# Side-chain replacements in a minibinder for universal stress protein A

The starting design was a helical minibinder of 88 residues, modelled against bacterial universal stress protein A.

Target sequence: MITIMPETEDNVLAVKATEMLTSEDYEAVFIPQLKQMIAQFGKIRVLFYLDKNFTGWELGAAWDDAVFGLQHRHDFEKVAVVGDQQWVAWATKVGSYFMDGQGATYKLSEFQDAVDWIKQ

Starting design: SEEDERIRRAAAEELERLHAVLERLEERLERGDDPAAARRDIRRARAIERRVLRILERLPGDDHAGAYAYLEYAMGYIARAERELDRQ

Modelled complex:
Amino acid sequence: MITIMPETEDNVLAVKATEMLTSEDYEAVFIPQLKQMIAQFGKIRVLFYLDKNFTGWELGAAWDDAVFGLQHRHDFEKVAVVGDQQWVAWATKVGSYFMDGQGATYKLSEFQDAVDWIKQ
Amino acid sequence: SEEDERIRRAAAEELERLHAVLERLEERLERGDDPAAARRDIRRARAIERRVLRILERLPGDDHAGAYAYLEYAMGYIARAERELDRQ
Repeated sequence: MITIMPETEDNVLAVKATEMLTSEDYEAVFIPQLKQMIAQFGKIRVLFYLDKNFTGWELGAAWDDAVFGLQHRHDFEKVAVVGDQQWVAWATKVGSYFMDGQGATYKLSEFQDAVDWIKQ
Repeated sequence: SEEDERIRRAAAEELERLHAVLERLEERLERGDDPAAARRDIRRARAIERRVLRILERLPGDDHAGAYAYLEYAMGYIARAERELDRQ
């Protein structure tokens, strides 16, 4: 499940992911919101909060994420991932492919640091 | 550059093949009636994954982070699938 967090403002989209993320979560909630904000602001920033009950992506959701990211690769300024140690380790490995710190990873206890960074 | 865009297109084509193989693997795991076919899909998925990694190494990092995210997901998916098959 994806829900919009109150930290969302201006060109920053903050979302909370709980349990399993599905293609429906992406197609009905996440992607429409991303498209709306890209149309309004041009370049946007995303904070993913993977709460402690988060269990991962269905195959279709992982694919929807990858396709959208490739199609819109120039529309993202910053991406932050906040999660427990399991998901932070995964996000750190993925983030190592960013050149200039356009991506960052945080533990759940560091949520405010992630919010401060994404809004800088 | 034109070469970078060609490389991106080649990577995208291989990623589409990887996803199609993983969808077929998922279907086969749900049916549970042909473990040999599922293991063939695992081998094919790993081969495609290696090809994508080689292609992406030729690009600047910030243009394909989403591709690497999918590859990391795919590696985890394949490992879980193989463990399930090994349990029989």

The binder rested on the target mainly through its first and third helices. The first covered the target's Leu59 and Trp63 and reached Arg73 near its own N-terminal end. The third lay against target residues Trp57 to Ala66 on one side and Lys93 to Phe98 on the other, while the loop preceding it touched the target's Met99.

All structures and binding effects described here came from computation, not experiment. Each mutant carried one replacement and was compared with the parent sequence, meaning the best design up to that point.

## 1. Met75 to arginine

With arginine in place of Met75, in the binder's third helix, the mutant scored above the starting design and became the parent sequence. Methionine had made no consistent contact with the target, and arginine came close to the target's Lys93, another positive charge. That pairing would ordinarily be unfavourable, so the contacts did not explain the gain.

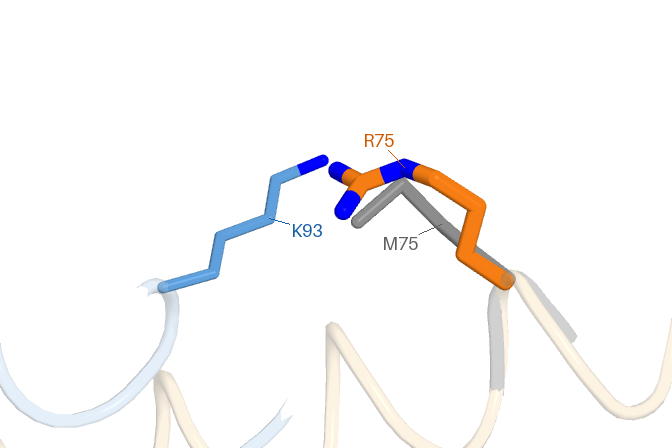
Arginine in place of Met75 near the target's Lys93, with the old side chain gray, the new one orange and target residues blue. Only one of the repeated predictions is pictured each time, with dashes for its possible hydrogen bonds; a bond that most other predictions lack is treated as absent in the text.

## 2. Ala65 to glutamine

Glutamine in place of Ala65, early in the third helix, scored level with the parent sequence and was not kept. Both side chains lay against the target's Phe98. The site apparently had room for a longer, polar residue but gained nothing from it.

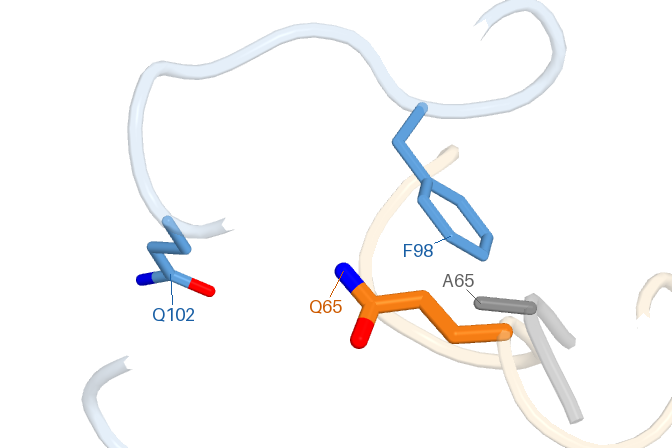
Glutamine in place of Ala65, with the target's Phe98 and Gln102.

## 3. Leu22 to tyrosine

Tyrosine in place of Leu22, in the first helix, scored far below the parent sequence. Leucine had made a hydrophobic contact with the target's Leu59, whereas the mutant could not be placed reliably on the target. The larger, rigid ring may not have fitted the space that leucine occupied.

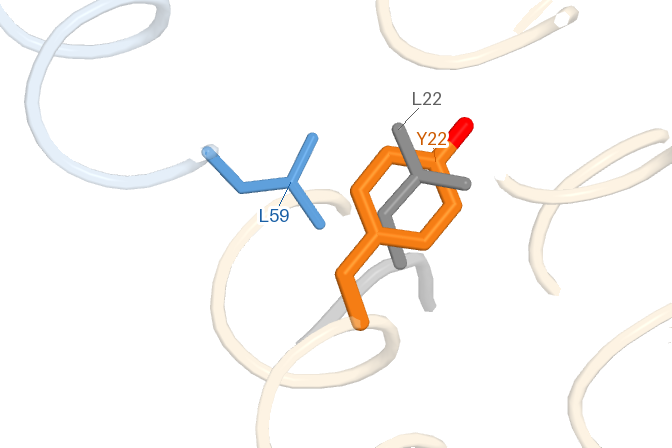
Tyrosine in place of Leu22, beside the target's Leu59.

## 4. Arg8 to phenylalanine

Phenylalanine in place of Arg8, in the first helix, lifted the mutant above the parent sequence, and the replacement was carried forward. Arginine had pressed against the target's Arg73, bringing like charges together. Phenylalanine kept that contact without the charge and also reached the target's Leu70, so reduced repulsion and added hydrophobic packing plausibly both helped. In the loop, the binder's Asp63 gave up a salt bridge with the target's Arg73 and settled against its His74.

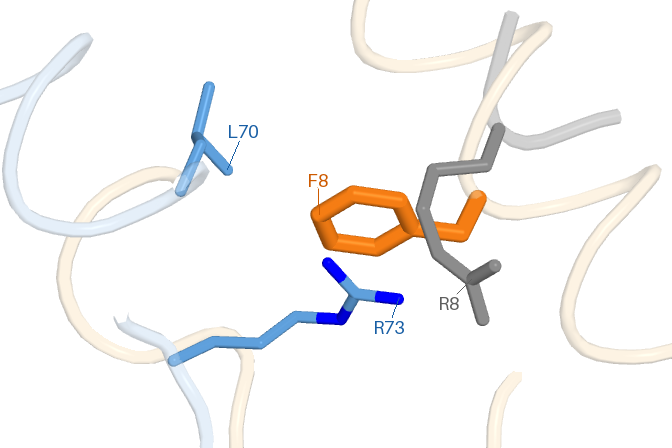
Phenylalanine in place of Arg8, with the target's Leu70 and Arg73.

## 5. Tyr68 to tryptophan

A mutant with tryptophan in place of Tyr68 scored about the same as the parent sequence, which now contained Phe8 and Arg75. From the third helix, tyrosine had rested on the target's Tyr97, and the broader indole ring extended to Phe98 as well. The extra contact brought no clear advantage, and tyrosine stayed.

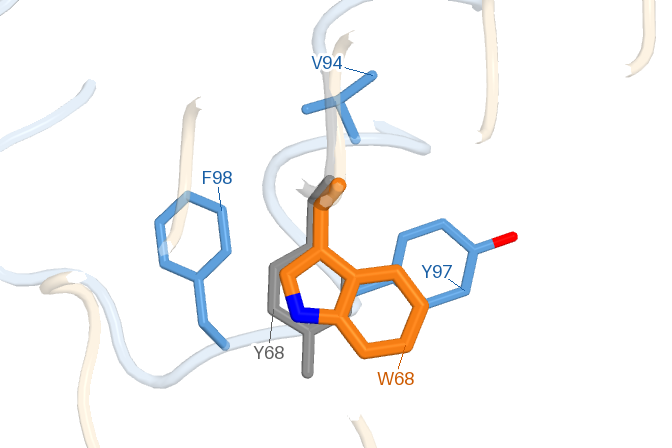
Tryptophan in place of Tyr68, with the target's Val94, Tyr97 and Phe98.

## 6. Arg75 to lysine

Lysine in place of Arg75 left the score essentially unchanged, and arginine was retained. In the model of this parent sequence, arginine had no persistent partner on the target, while lysine approached the target's like-charged Lys93. The two basic residues seemed interchangeable, with neither making an evidently favourable contact.

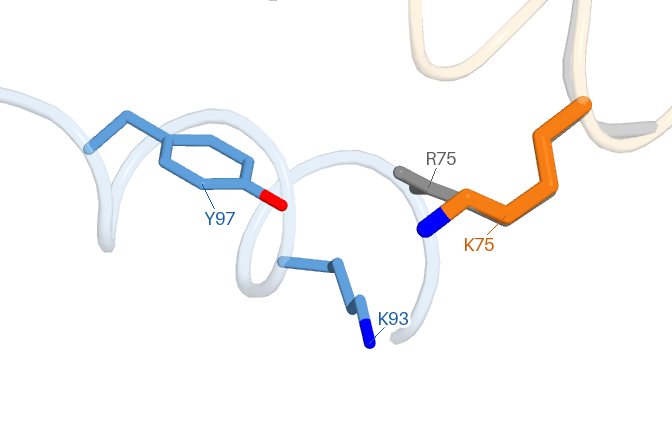
Lysine in place of Arg75, near the target's Lys93 and Tyr97.

## 7. Phe8 to tyrosine

With tyrosine in place of Phe8, the mutant scored on a par with the parent sequence. The ring still lay against the target's Leu70 and Arg73, and its hydroxyl added a hydrogen bond to the Leu70 backbone. Elsewhere, the binder's Ala69 came into contact with the target's Val94. The tie suggested that the uncharged ring common to both residues was the useful feature, and phenylalanine remained.

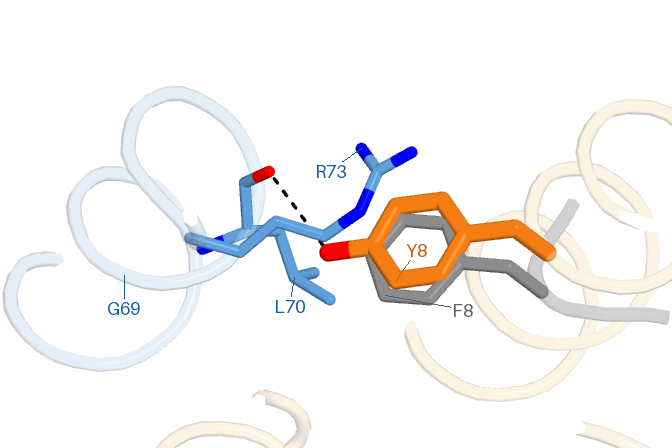
Tyrosine in place of Phe8, with the target's Gly69, Leu70 and Arg73.

## 8. Tyr70 to glutamine

Glutamine in place of the binder's Tyr70 dropped the mutant far below the parent sequence. This third-helix tyrosine had covered Ala62, Trp63 and Ala66 on a target helix, and without it no dependable binding mode was predicted. A flexible polar side chain was probably a poor substitute for a flat ring on so nonpolar a surface.

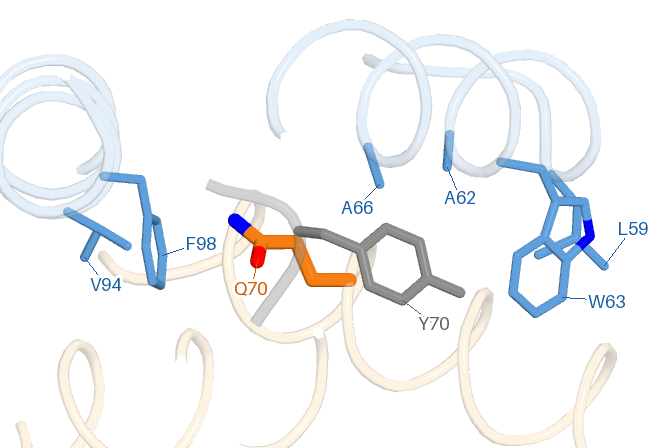
Glutamine in place of Tyr70, with the target's Leu59, Ala62, Trp63, Ala66, Val94 and Phe98.

## 9. Tyr68 to leucine

Leucine in place of Tyr68 scored below the parent sequence and was set aside. Like tyrosine, it touched the target's Tyr97, but the binder's Asp63 lost its contact with the target's His74. Since tryptophan had been tolerated here, an aromatic face may have suited Tyr97 better than a smaller, branched side chain did.

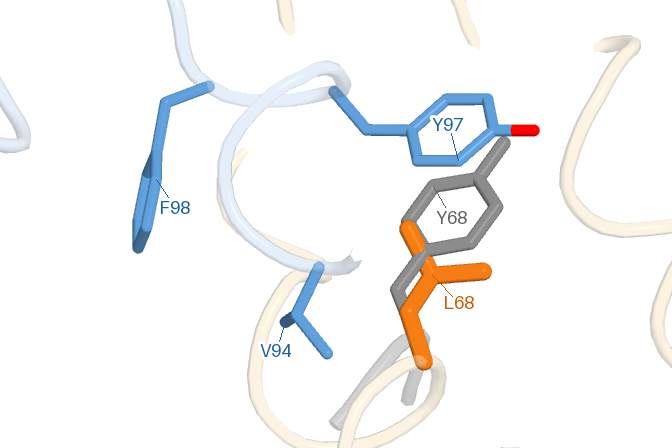
Leucine in place of Tyr68, with the target's Val94, Tyr97 and Phe98.

## 10. Asp62 to glutamate

Glutamate in place of Asp62, in the binder's loop, scored neither clearly above nor below the parent sequence and was not adopted. Aspartate had lain against the target's Phe98 and Met99, whereas glutamate only grazed Asp100. The contact between the binder's Asp63 and the target's His74 also disappeared, suggesting that these loop interactions contributed little.

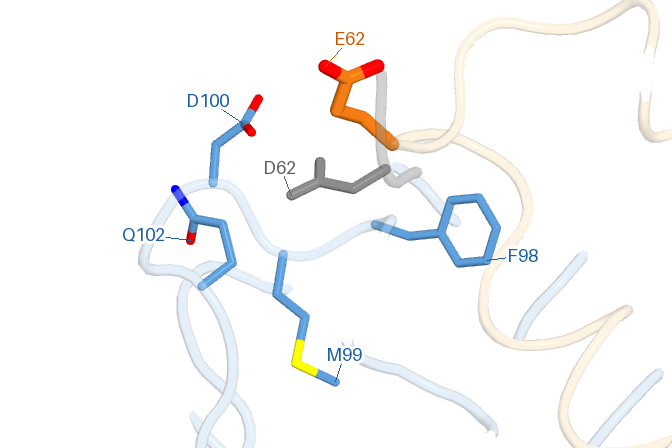
Glutamate in place of Asp62, with the target's Phe98, Met99, Asp100 and Gln102.

## 11. His19 to valine

The mutant carrying valine in place of His19 scored far below the parent sequence. From the first helix, histidine had spanned the target's Leu59 and Trp63, but the mutant's position on the target was uncertain. Valine, short and branched close to the backbone, may have been unable to reproduce the fit of the imidazole ring.

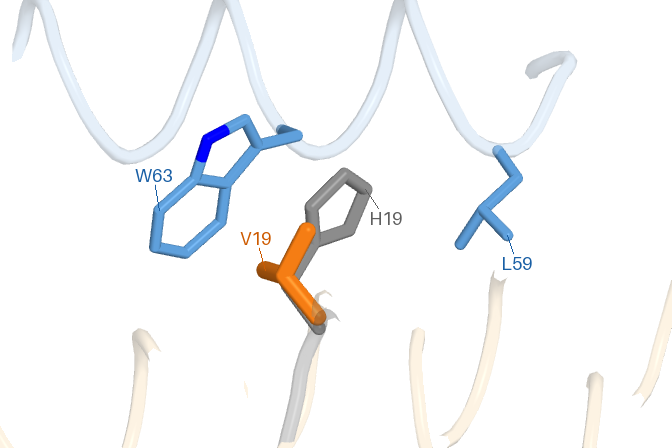
Valine in place of His19, laid onto the earlier design's pose, with the target's Leu59 and Trp63.

## 12. Glu23 to valine

Valine in place of Glu23, one helical turn further along, roughly matched the parent sequence and was not kept. Glutamate had leaned on the target's Leu59, which valine scarcely reached. Neither the acidic group nor the full contact seemed necessary.

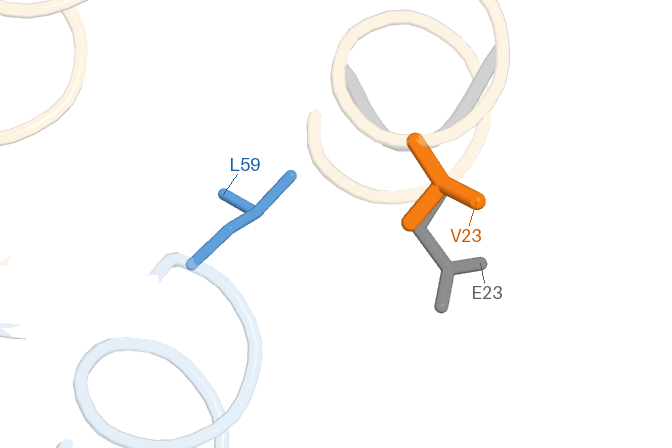
Valine in place of Glu23, beside the target's Leu59.

## 13. Asp62 to leucine

With leucine in place of the binder's Asp62, the score stayed close to that of the parent sequence. Aspartate's contacts with the target's Phe98 and Met99 gave way to packing against Phe76, Glu77 and Val79, along with a backbone hydrogen bond to Asp100. The loop could evidently find other partners without a net benefit, and aspartate was retained.

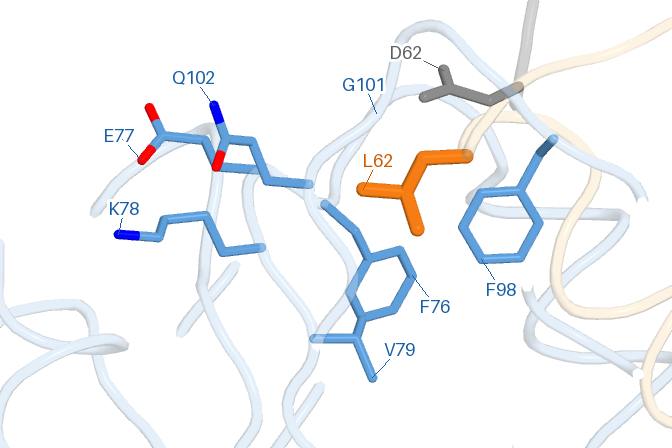
Leucine in place of Asp62, with the target's Phe76, Glu77, Lys78, Val79, Phe98, Gly101 and Gln102.

## 14. Tyr73 to arginine

Arginine in place of the binder's Tyr73 scored far below the parent sequence. In the third helix, tyrosine had nestled against the target's Trp57, Leu59 and Ala62 while hydrogen bonding to the backbone of Trp57 and Leu59. The mutant yielded no trustworthy model of the complex. Although arginine can donate hydrogen bonds, its charge and flexibility probably suited this largely hydrophobic site poorly.

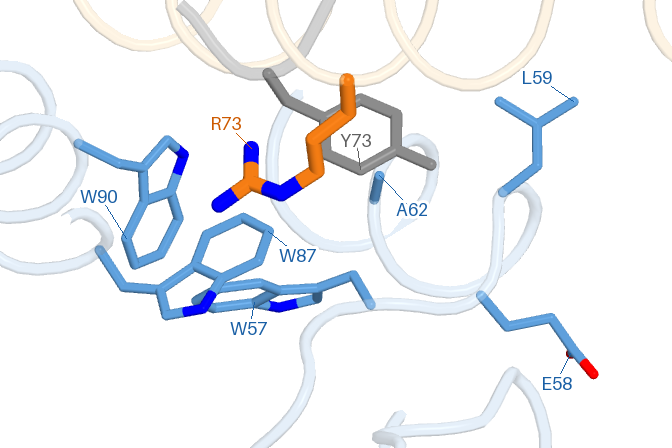
Arginine in place of Tyr73, with the target's Trp57, Glu58, Leu59, Ala62, Trp87 and Trp90.

## 15. His19 to phenylalanine

Phenylalanine in place of His19 put the mutant far below the parent sequence. As with valine, histidine's packing against the target's Leu59 and Trp63 gave way to an uncertain binding mode. A ring alone was therefore insufficient, and neither nonpolar substitute served. Histidine's particular shape or polarity may have mattered, although its contacts did not reveal which.

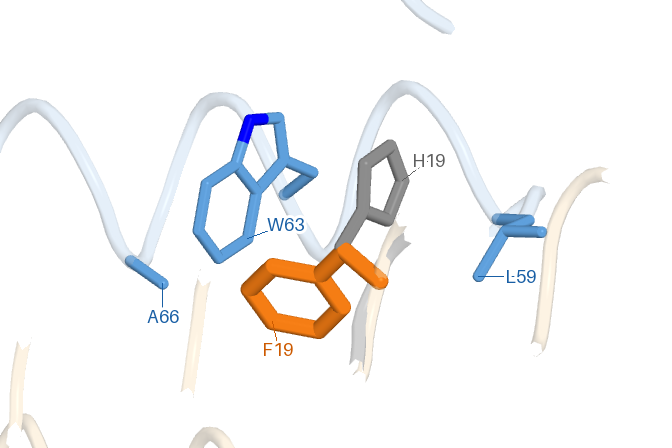
Phenylalanine in place of His19, laid onto the earlier design's pose, with the target's Leu59, Trp63 and Ala66.

## 16. Asp62 to serine

Serine in place of the binder's Asp62 scored level with the parent sequence, which again stood. The smaller residue kept the contact with the target's Phe98 but lost that with Met99. Together with glutamate and leucine, it suggested that this loop position was largely indifferent to size and charge.

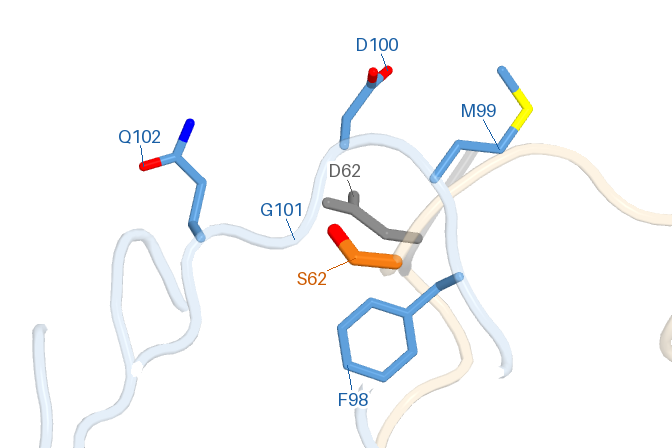
Serine in place of Asp62, with the target's Phe98, Met99, Asp100, Gly101 and Gln102.

## 17. Glu23 to alanine

Alanine in place of Glu23 made no appreciable difference to the score and was not carried forward. Where glutamate had rested on the target's Leu59, alanine only brushed it. As with valine, weakening this contact appeared to cost little.

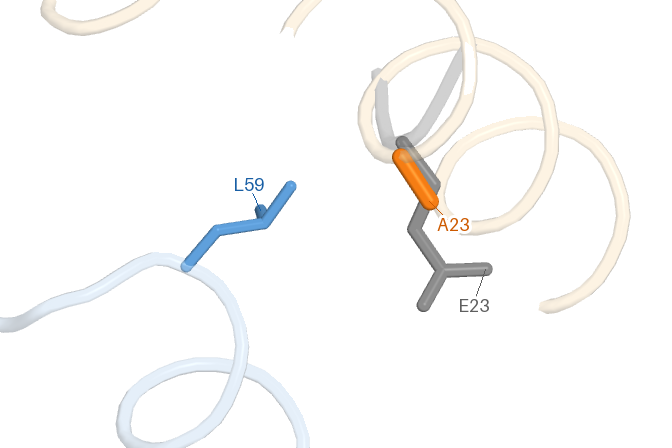
Alanine in place of Glu23, beside the target's Leu59.

## The best design and what the target favoured

The best design combined phenylalanine in place of Arg8 with arginine in place of Met75. It scored above the starting design, and its interface was predicted with confidence.

Final design: SEEDERIFRAAAEELERLHAVLERLEERLERGDDPAAARRDIRRARAIERRVLRILERLPGDDHAGAYAYLEYARGYIARAERELDRQ

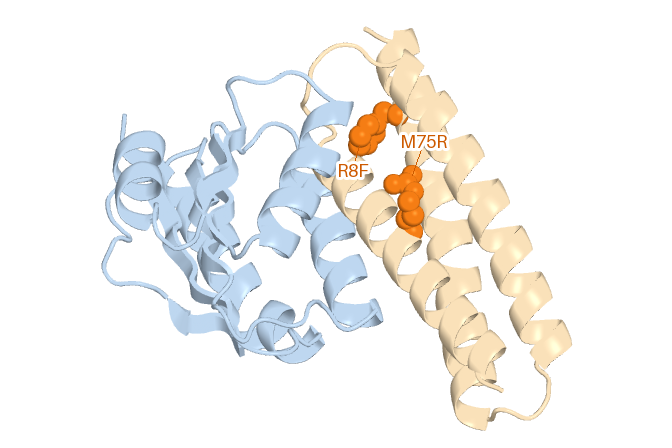
The whole final complex, with the target pale blue, the binder pale orange and the side chains that differ from the start as orange spheres.

The predictions favoured close-fitting cover for the target's hydrophobic surface from Trp57 to Ala66. The binder's His19, Leu22, Tyr70 and Tyr73 appeared to carry this part of the interface, supplying a small polar ring, an aliphatic side chain, a broad aromatic face and a ring able to hydrogen bond to the target's backbone. The replacements to avoid were nonpolar ones at 19, a bulky ring at 22, and flexible polar or charged ones at 70 and 73.

Around this core, the predictions favoured an uncharged aromatic residue over arginine at binder position 8, facing the target's Leu70 and Arg73, and tyrosine or tryptophan over leucine at position 68, facing the target's Tyr97. Arginine at 75 was preferred to methionine for no evident reason, and lysine did as well. Binder positions 23, 62 and 65 tolerated every replacement tried. The salt bridges from the binder's Glu5 and Glu72 to the target's Arg73 and Lys93 were present in both the starting and final models, but their contribution to predicted binding was not tested.